User: A glutamine sits just before the C-terminus of my target, a CENP-V/GFA domain-containing protein from leotiomyceta. How does my antibody Fv meet it?

Target: MVLNGSCMCGKVKYQADADPAVKAMCHCQNCQKFSGSAFTTNFILPRSAFKLLSEKLGILGAPKHGEYTADSWFTYRAYFCGDCGSSLYGEPDSMPQMMSIKAGTLNNGAAQLTEGKIDAEAFVKRRVAYLKPIDGATQVEGMIQL

Starting design: VH: QVQLQESGPGLVKPSETLSLTCTVSGFTEKIFFDHWVRQAPGKGLEWLGVIYSSGLPFYNTPFTSRLTISVDTSKNQFSLKLSSVTAADTAVYYCARANLVLEDHWGQGTLVTVSS VL: EIVLTQSPDFQSVTPKEKVTITCRASQSVGRILHWYQQKPDQSPKLLIKHASTLMSGIPSRFSGSGSGTDFTLTINSLEAEDAATYYCQQTYEFPFTFGQGTKLEIK

This is the structural model for those sequences.
């Protein structure tokens, strides 16, 4: 499967040529701050399948990133568009061969989120009270590992 | 209770294909990582590869041309095929399954001897 | 690939003594290093994940420490059932690799 995505302004575009290994919601505090929401929705897949497209097309739009140390003592690199602020993907050092696409940045994101199943929820003790657990998703107290 | 059991021929001729199946019972999680590890007699552990429940495999470098790992989630089984075997492939072969928090379960191991 | 070198290869130890086994990685693996115990004629058993996290059901006399390239497994008061071979393993990058093993025997 080939996944295509972009930031809100279109300056950063990407492609991933793999099915996600895991589709997960994360309720940790860093994900709440990174998204400005109650959680992130992540498509976790091999870094080797991921490709930025904007540089090849002559479009100026390489993403910027920040780093932080997660509660698990691992570094996480969070990538975003410097022009529009869209949160795009992350590179967790806890899974050096994997990366996390923020599902909302997929070009057909509504269809991908509507038809796709969520496989797991991480940091479920931090799930905000107005949300219910996703039926059929594995409930994980802490960080998921691949 | 989760149990893993390796099965397959214990004797394989040189140049042929070593084929093993791991059957898993008592495991109900949907997301898992299935490993094959071997141990030559009197030697240490050697990681052969992993397959994710999604079907995504990764192999140890010397085996990339002759190793195939596959998973059948509907049968709760995963398998190993190692082609073109030599006496150096004689070992105890272990299957193992890990979950999203790295809790793992191992089979008992099965000795495969490569001999003419 | 990342080579893990354990020390010592072999140690004969009196019960109730403190045992220290080291693992040195050829390059940094952060904290993504695990310790396994393998008793004779048995499959490996995960003791510690991510350098220092003790797995459920493992006695508290086992502990781990370290990050980067230098890691230590400690058994604070050795018991007879701890006679086994101990392996470190990194899963920081493919291929995953094991150390050569450290065999502990009881005097």
């Amino acid at each position: 499967m080939v996944l295509n995505g972009s930031c809100m302004c279109g300056k950063v575009k990407y492609q991933a040529d793999a099915d996600p290994a895991v589709k997960a919601m994360c309720h940790c505090q860093n994900c709440q701050k990174f998204s400005g929401s109650a959680f992130t929705t992540n498509f976790i897949l091999p870094r080797s399948a991921f490709k930025l497209l904007s540089e090849k097309l002559g479009i100026l739009g390489a993403p910027k990133h920040g780093e932080y140390t997660a509660d698990s003592w691992f570094t996480y690199r969070a990538y975003f568009c410097g022009d529009c602020g869209s949160s795009l993907y992350g590179e967790p050092d806890s899974m050096p061969q994997m990366m996390s696409i923020k599902a909302g940045t997929l070009n057909n994101g509504a269809a991908q989120l509507t038809e796709g199943k969520i496989d797991a929820e991480a940091f479920v003790k931090r799930r905000v009270a107005y949300l219910k657990p996703i039926d059929g998703a594995t409930q994980v107290e802490g960080m998921i590992q691949l | 209770q989760v149990q893993l059991q390796e099965s397959g021929p214990g004797l394989v001729k040189p140049s042929e294909t070593l084929s093993l199946t791991c059957t898993v019972s008592g495991f109900t999680e949907k997301i898992f990582f299935d490993h094959w590890v071997r141990q030559a007699p009197g030697k240490g552990l050697e990681w052969l590869g992993v397959i994710y429940s999604s079907g995504l495999p990764f192999y140890n470098t010397p085996f990339t041309s002759r190793l195939t790992i596959s998973v059948d989630t509907s049968k709760n089984q995963f398998s190993l095929k190692l082609s073109s075997v030599t006496a150096a492939d004689t070992a105890v072969y272990y299957c193992a399954r890990a979950n999203l928090v790295l809790e793992d379960h191992w089979g008992q191991g099965t000795l495969v001897t490569v001999s003419s | 690939e990342i080579v893990l070198t354990q020390s010592p290869d072999f140690q004969s130890v009196t019960p109730k003594e403190k045992v220290t086994i080291t693992c040195r990685a050829s390059q940094s693996v952060g904290r993504i290093l695990h310790w396994y115990q393998q008793k004779p004629d048995q499959s490996p058993k995960l003791l510690i994940k991510h350098a220092s996290t003790l797995m459920s059901g493992i006695p508290s006399r086992f502990s781990g420490s370290g990050s980067g390239t230098d890691f230590t497994l400690t058994i604070n008061s050795l018991e007879a059932e701890d006679a086994a071979t101990y392996y470190c393993q990194q899963t920081y990058e493919f291929p995953f690799t094991f150390g050569q093993g450290t065999k502990l025997e009881i005097k």

Expert: That is target Q145, numbering each chain sequentially rather than by an antibody scheme. VH L100 pairs with its backbone, VH L102 rests against it, and VL H50 hydrogen-bonds to it. Every structure and every verdict on binding here is computed, not measured. Each mutant is compared with its parent, the best design so far.

User: VH I31, in CDR-H1, lies against target D119. Does I31R improve complementarity at the interface?

Expert: No, predicted binding worsens sharply, and the parent stays. Arginine might seem a natural partner for aspartate, but the mutant cannot be placed reliably on the target. Its side chain may be too long for the space, though there are no contacts to confirm that.

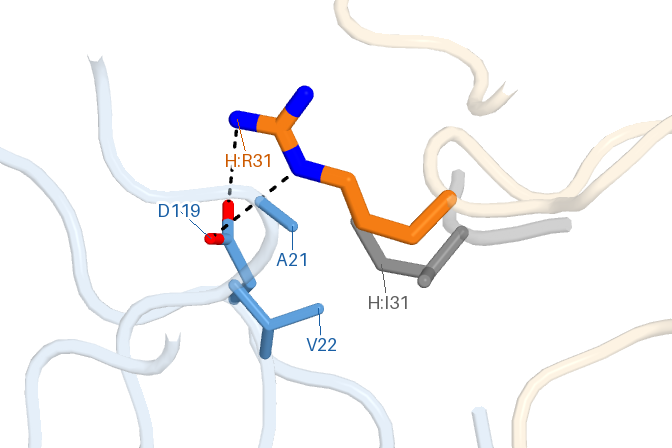
VH I31R near target A21, V22 and D119, with the old side chain gray, the new one orange and target residues blue. Dashes in these pictures mark polar contacts in a single prediction; the description keeps to bonds found in a majority of the models.

User: VH F33 in CDR-H1 touches target L146, and VH L102 in CDR-H3 touches target Q145. Indicate whether F33Q with L102I raises, lowers or preserves binding.

Expert: It raises predicted binding, and this mutant becomes the parent. VH Q33 only grazes target Q145 and L146, while VH I102 stays against Q145. VL R31 gains a hydrogen bond to the backbone of target W73, and VL K49 gains one to target Q145. A slimmer, polar side chain may suit the target's chain end better than a ring, but this pair alone cannot assign the credit.

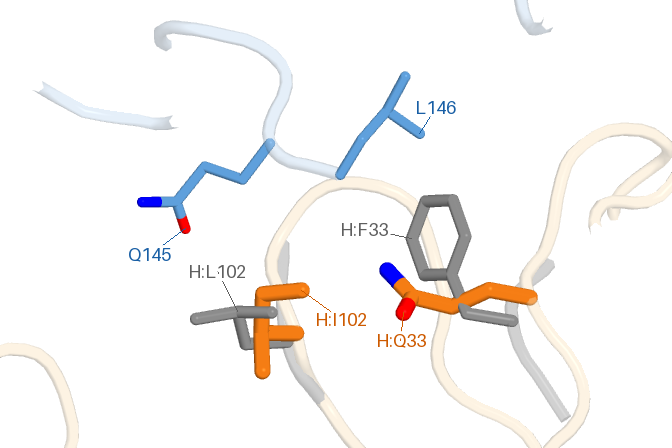
VH F33Q and L102I beside target Q145 and L146.

User: I only have budget for variants that improve binding. VH K30 in CDR-H1 hydrogen-bonds to the backbone of target G136, and VL Y92 in CDR-L3 rests on target P96. Does K30N with Y92L qualify?

Expert: It doesn't; predicted binding drops steeply. VH N30 loses that bond and just brushes target K117, while VL L92 meets target S94 and P96. The antibody shifts: VH V101 reaches target V140, VL I32 trades target F74 for W73, and VH Y52 leaves target A21. Losing either the lysine's reach or the ring against proline could be responsible.

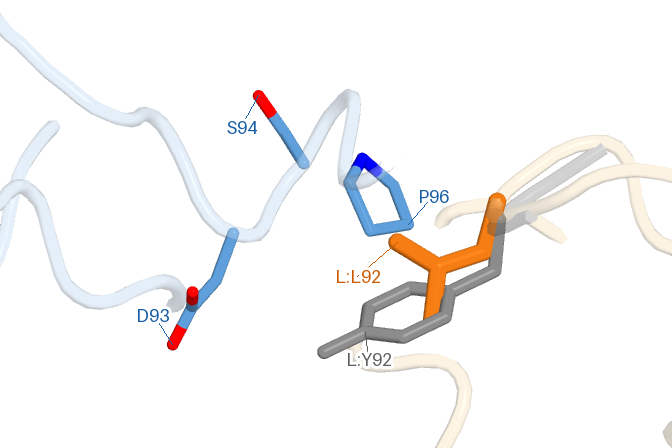
VL Y92L near target D93, S94 and P96, with the old binder laid onto the new pose.

User: VH L100, in CDR-H3, nestles among target T138, V140 and I144 while bonding to the Q145 backbone. Does L100F improve the fit?

Expert: No, modelled binding worsens, so leucine stays. Phenylalanine keeps the same neighbors and the backbone bond, so the contacts don't explain the loss.

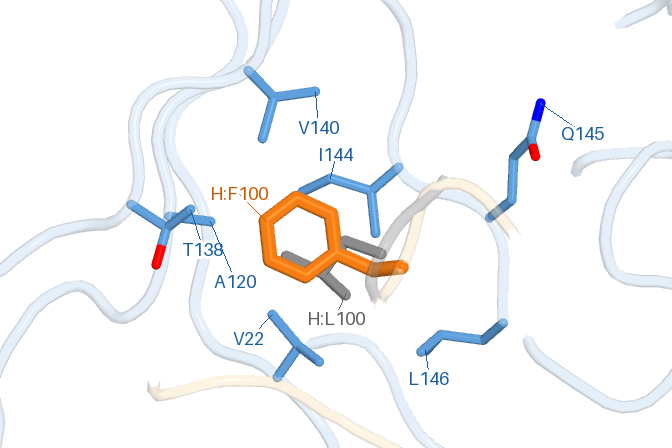
VH L100F among target T138, V140, I144 and Q145.

User: VL I32, in CDR-L1, contacts target F74, S94 and P96. Does I32F raise, lower or preserve binding?

Expert: It lowers predicted binding greatly. VL F32 keeps target S94 and P96 but exchanges F74 for D93. VL H50 also loses target F74, and VL R31 loses its bond to target W73. The larger ring probably crowds the light chain away from this aromatic patch.

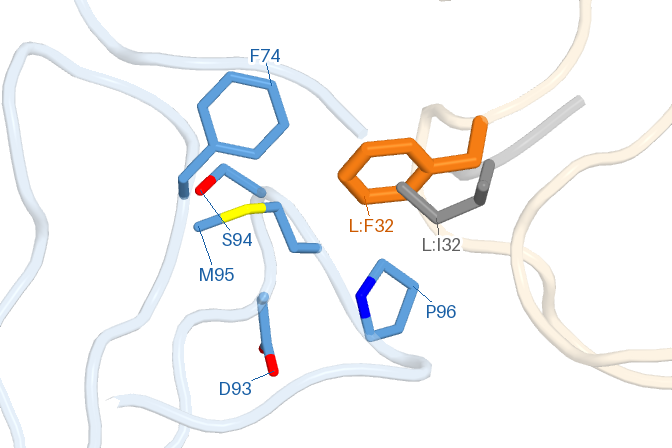
VL I32F beside target F74, D93, S94 and P96.

User: VH S54 in CDR-H2 touches target A21, and VL Y92 still rests on target P96. Does S54V with Y92N earn a place in my budget?

Expert: It doesn't; computed binding goes down. Both new residues keep those partners, but VH Y52 leaves target A21 and VL R31 loses its bond to target W73. Valine may crowd its loop, or asparagine may cover proline less well than tyrosine does. The two effects cannot be separated here.

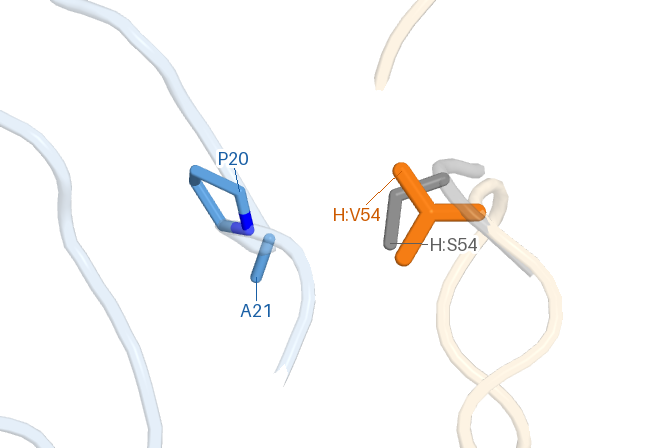
VH S54V next to target P20 and A21.

User: VH I102 sits against target Q145. Does changing it back, I102L, improve complementarity?

Expert: Yes, predicted binding improves, giving a new parent. Leucine also sits against target Q145, so the contacts offer no reason, though branching farther from the backbone may suit the loop. This parent differs from the start only by VH F33Q, which therefore gets the credit for the earlier gain.

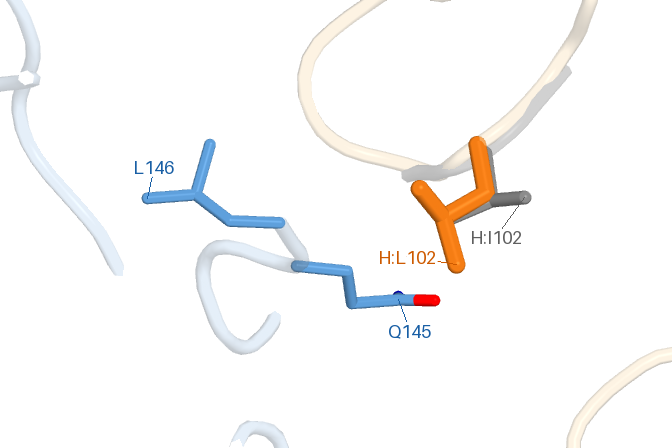
VH I102L beside target Q145 and L146.

User: VH I31 touches target D119, while VH D104 in CDR-H3 has no lasting contact with the target. Indicate what I31V with D104E does to binding.

Expert: It raises modelled binding, and both changes are carried forward. VH V31 keeps target D119 and adds V22, while VH E104 still has no consistent partner. A compact side chain may settle better here, which would fit the arginine result, but an indirect effect of the glutamate is also possible.

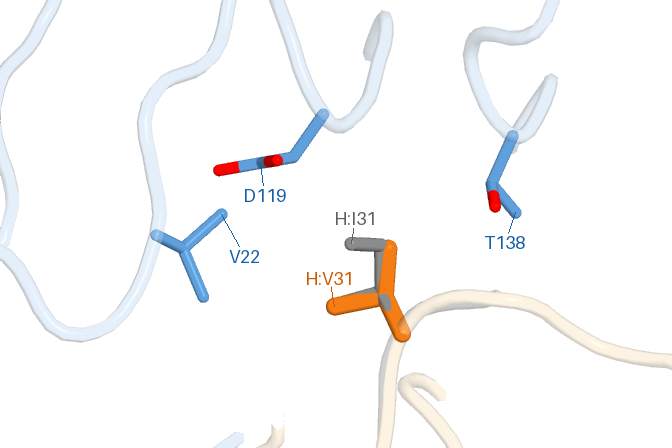
VH I31V near target V22, D119 and T138.

User: In this parent VH F58, in CDR-H2, leans on target P46. Does F58V qualify for the budget?

Expert: It qualifies; predicted binding goes up, and this is now the parent. Valine hardly reaches target P46, but VH S54 gains a hydrogen bond to the backbone of target A21. Removing the ring may let the loop settle into a better position for that bond.

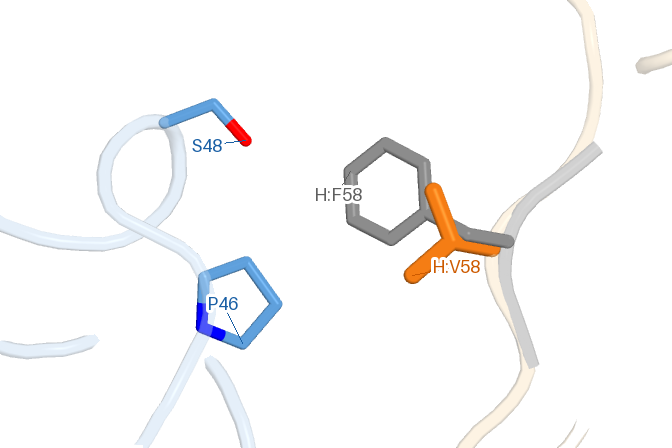
VH F58V near target P46 and S48.

User: VH S54 now touches target A21 and hydrogen-bonds to the backbone of P20 and A21. Does S54W improve complementarity?

Expert: No, binding is predicted to be far worse. Tryptophan spreads over target A21, M98 and L146 but forfeits the serine's hydrogen bonds. VH Y52 loses target A21 and M98, and VH L56 also loses A21. The big ring seems to gain its contacts by displacing its own neighbors.

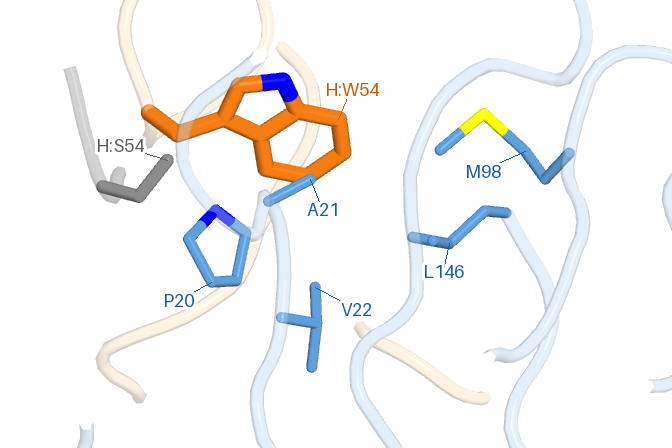
VH S54W among target P20, A21, M98 and L146.

User: VH L100 still contacts target T138, V140 and I144. Does L100Y raise, lower or preserve binding?

Expert: It roughly preserves predicted binding, so the parent stays. Tyrosine keeps target T138, V140 and the Q145 backbone bond but loses I144. Since it is tolerated where phenylalanine is not, ring size alone is no explanation. The hydroxyl may matter, or the difference between the two parents.

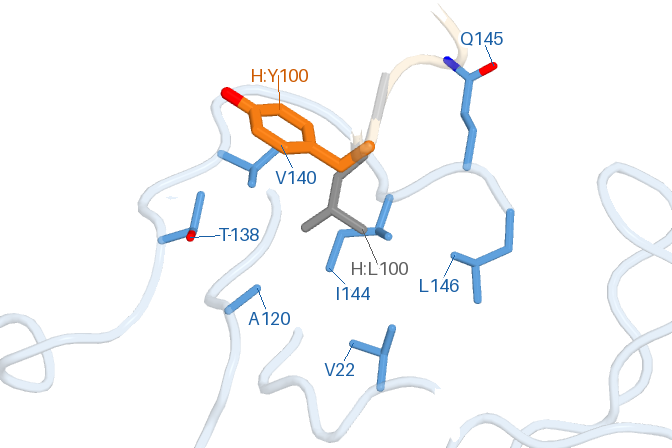
VH L100Y among target T138, V140, I144 and Q145.

User: VH Y52 in CDR-H2 covers target A21, M98 and L146, and VL R31 in CDR-L1 lies on target F74. Is Y52R with R31Y worth my budget?

Expert: It isn't; computed binding falls a long way. No dependable bound arrangement emerges, so there are no new contacts to read. Putting a charge against the nonpolar side chains that VH Y52 covers is a plausible cause, but neither change is tested alone.

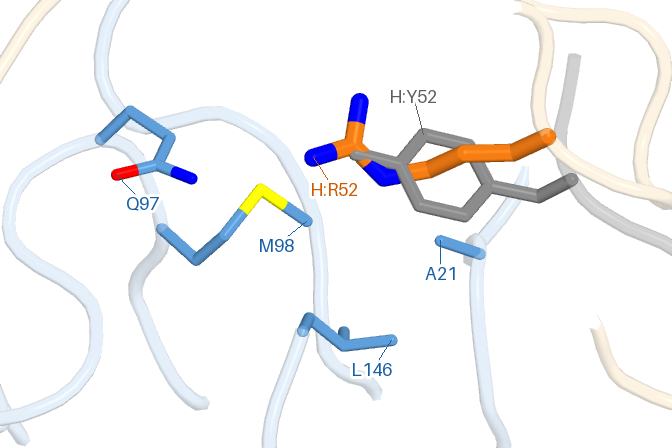
VH Y52R near target A21, Q97, M98 and L146.

User: With VL R31 still on target F74, does R31W improve the interface?

Expert: No, predicted binding is about unchanged, and arginine stays. Tryptophan rests on target W73 instead of F74, apparently swapping one contact for another of similar worth.

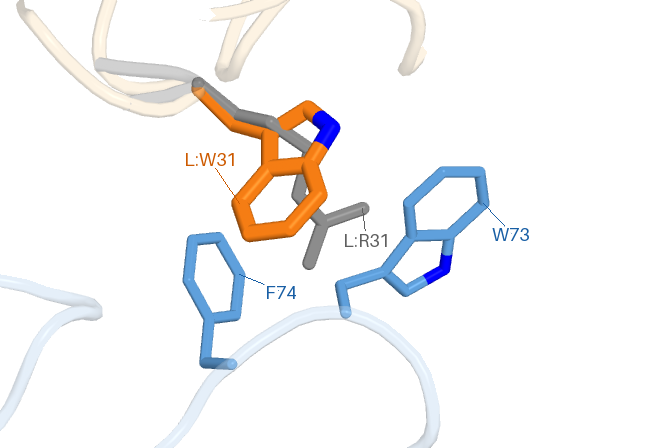
VL R31W beside target W73 and F74.

User: VH V101, in CDR-H3, only skims target V140 and Q145. Indicate whether V101T raises, lowers or preserves binding.

Expert: It more or less preserves modelled binding, and the parent is kept. Threonine skims the same residues, and VL R31 picks up target W73. Threonine is close to valine in shape, and its hydroxyl probably matters little at so light a contact.

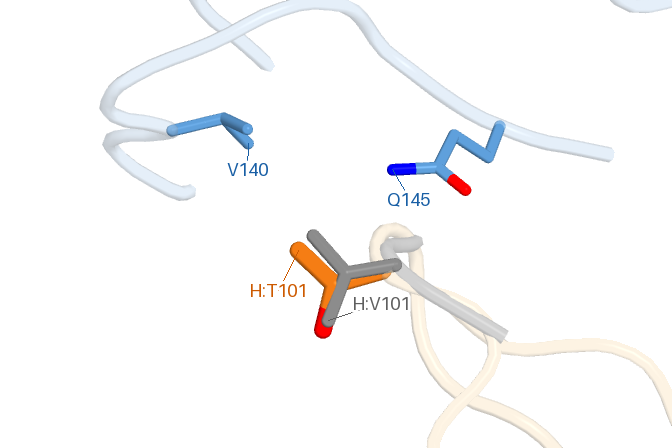
VH V101T near target V140 and Q145.

User: Which design is best overall?

Expert: The one carrying VH I31V, F33Q, F58V and D104E, with VL unchanged. It is predicted to bind far better than the start, and its interface is modelled with confidence.

Final design: VH: QVQLQESGPGLVKPSETLSLTCTVSGFTEKVFQDHWVRQAPGKGLEWLGVIYSSGLPVYNTPFTSRLTISVDTSKNQFSLKLSSVTAADTAVYYCARANLVLEEHWGQGTLVTVSS VL: EIVLTQSPDFQSVTPKEKVTITCRASQSVGRILHWYQQKPDQSPKLLIKHASTLMSGIPSRFSGSGSGTDFTLTINSLEAEDAATYYCQQTYEFPFTFGQGTKLEIK

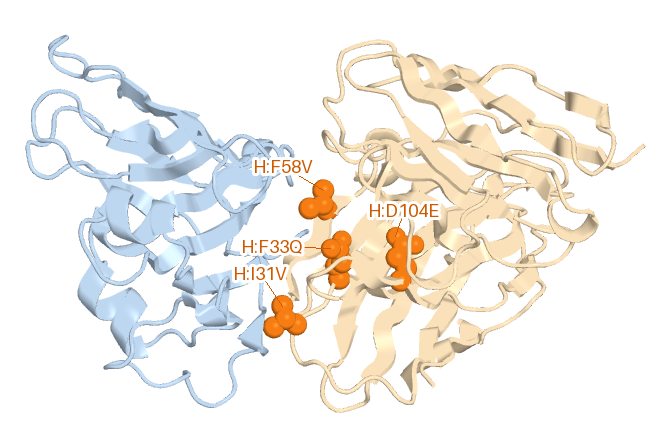
The whole final complex, with the target pale blue, the binder pale orange and the side chains that differ from the start as orange spheres.

User: What does this target want from a binder?

Expert: The predictions favor moderately sized nonpolar side chains supported by hydrogen bonds to the target's backbone. At the target's C-terminal end, VH L100 covers T138, V140 and I144 and pairs with the Q145 backbone. VH L102 and the framework residue VL K49 also engage target Q145, with leucine preferred to isoleucine at VH 102. Around target A21, the favored arrangement is an aromatic VH Y52, a small, hydrogen-bonding VH S54 and a nonpolar VH L56.

On the light chain, the predictions favor a compact VL I32 between target F74 and P96. The best design also keeps the rings of VL Y92, F94 and F96 along target P96 to M98, though none is tested alone.

Smaller residues do better than phenylalanine at VH 33 and 58, and valine fits VH 31, although its gain is shared with VH D104E. VH L100Y, VH V101T and VL R31W are tolerated without benefit. The predictions argue against arginine at VH 31, tryptophan at VH 54, and phenylalanine at VL 32 or VH 100.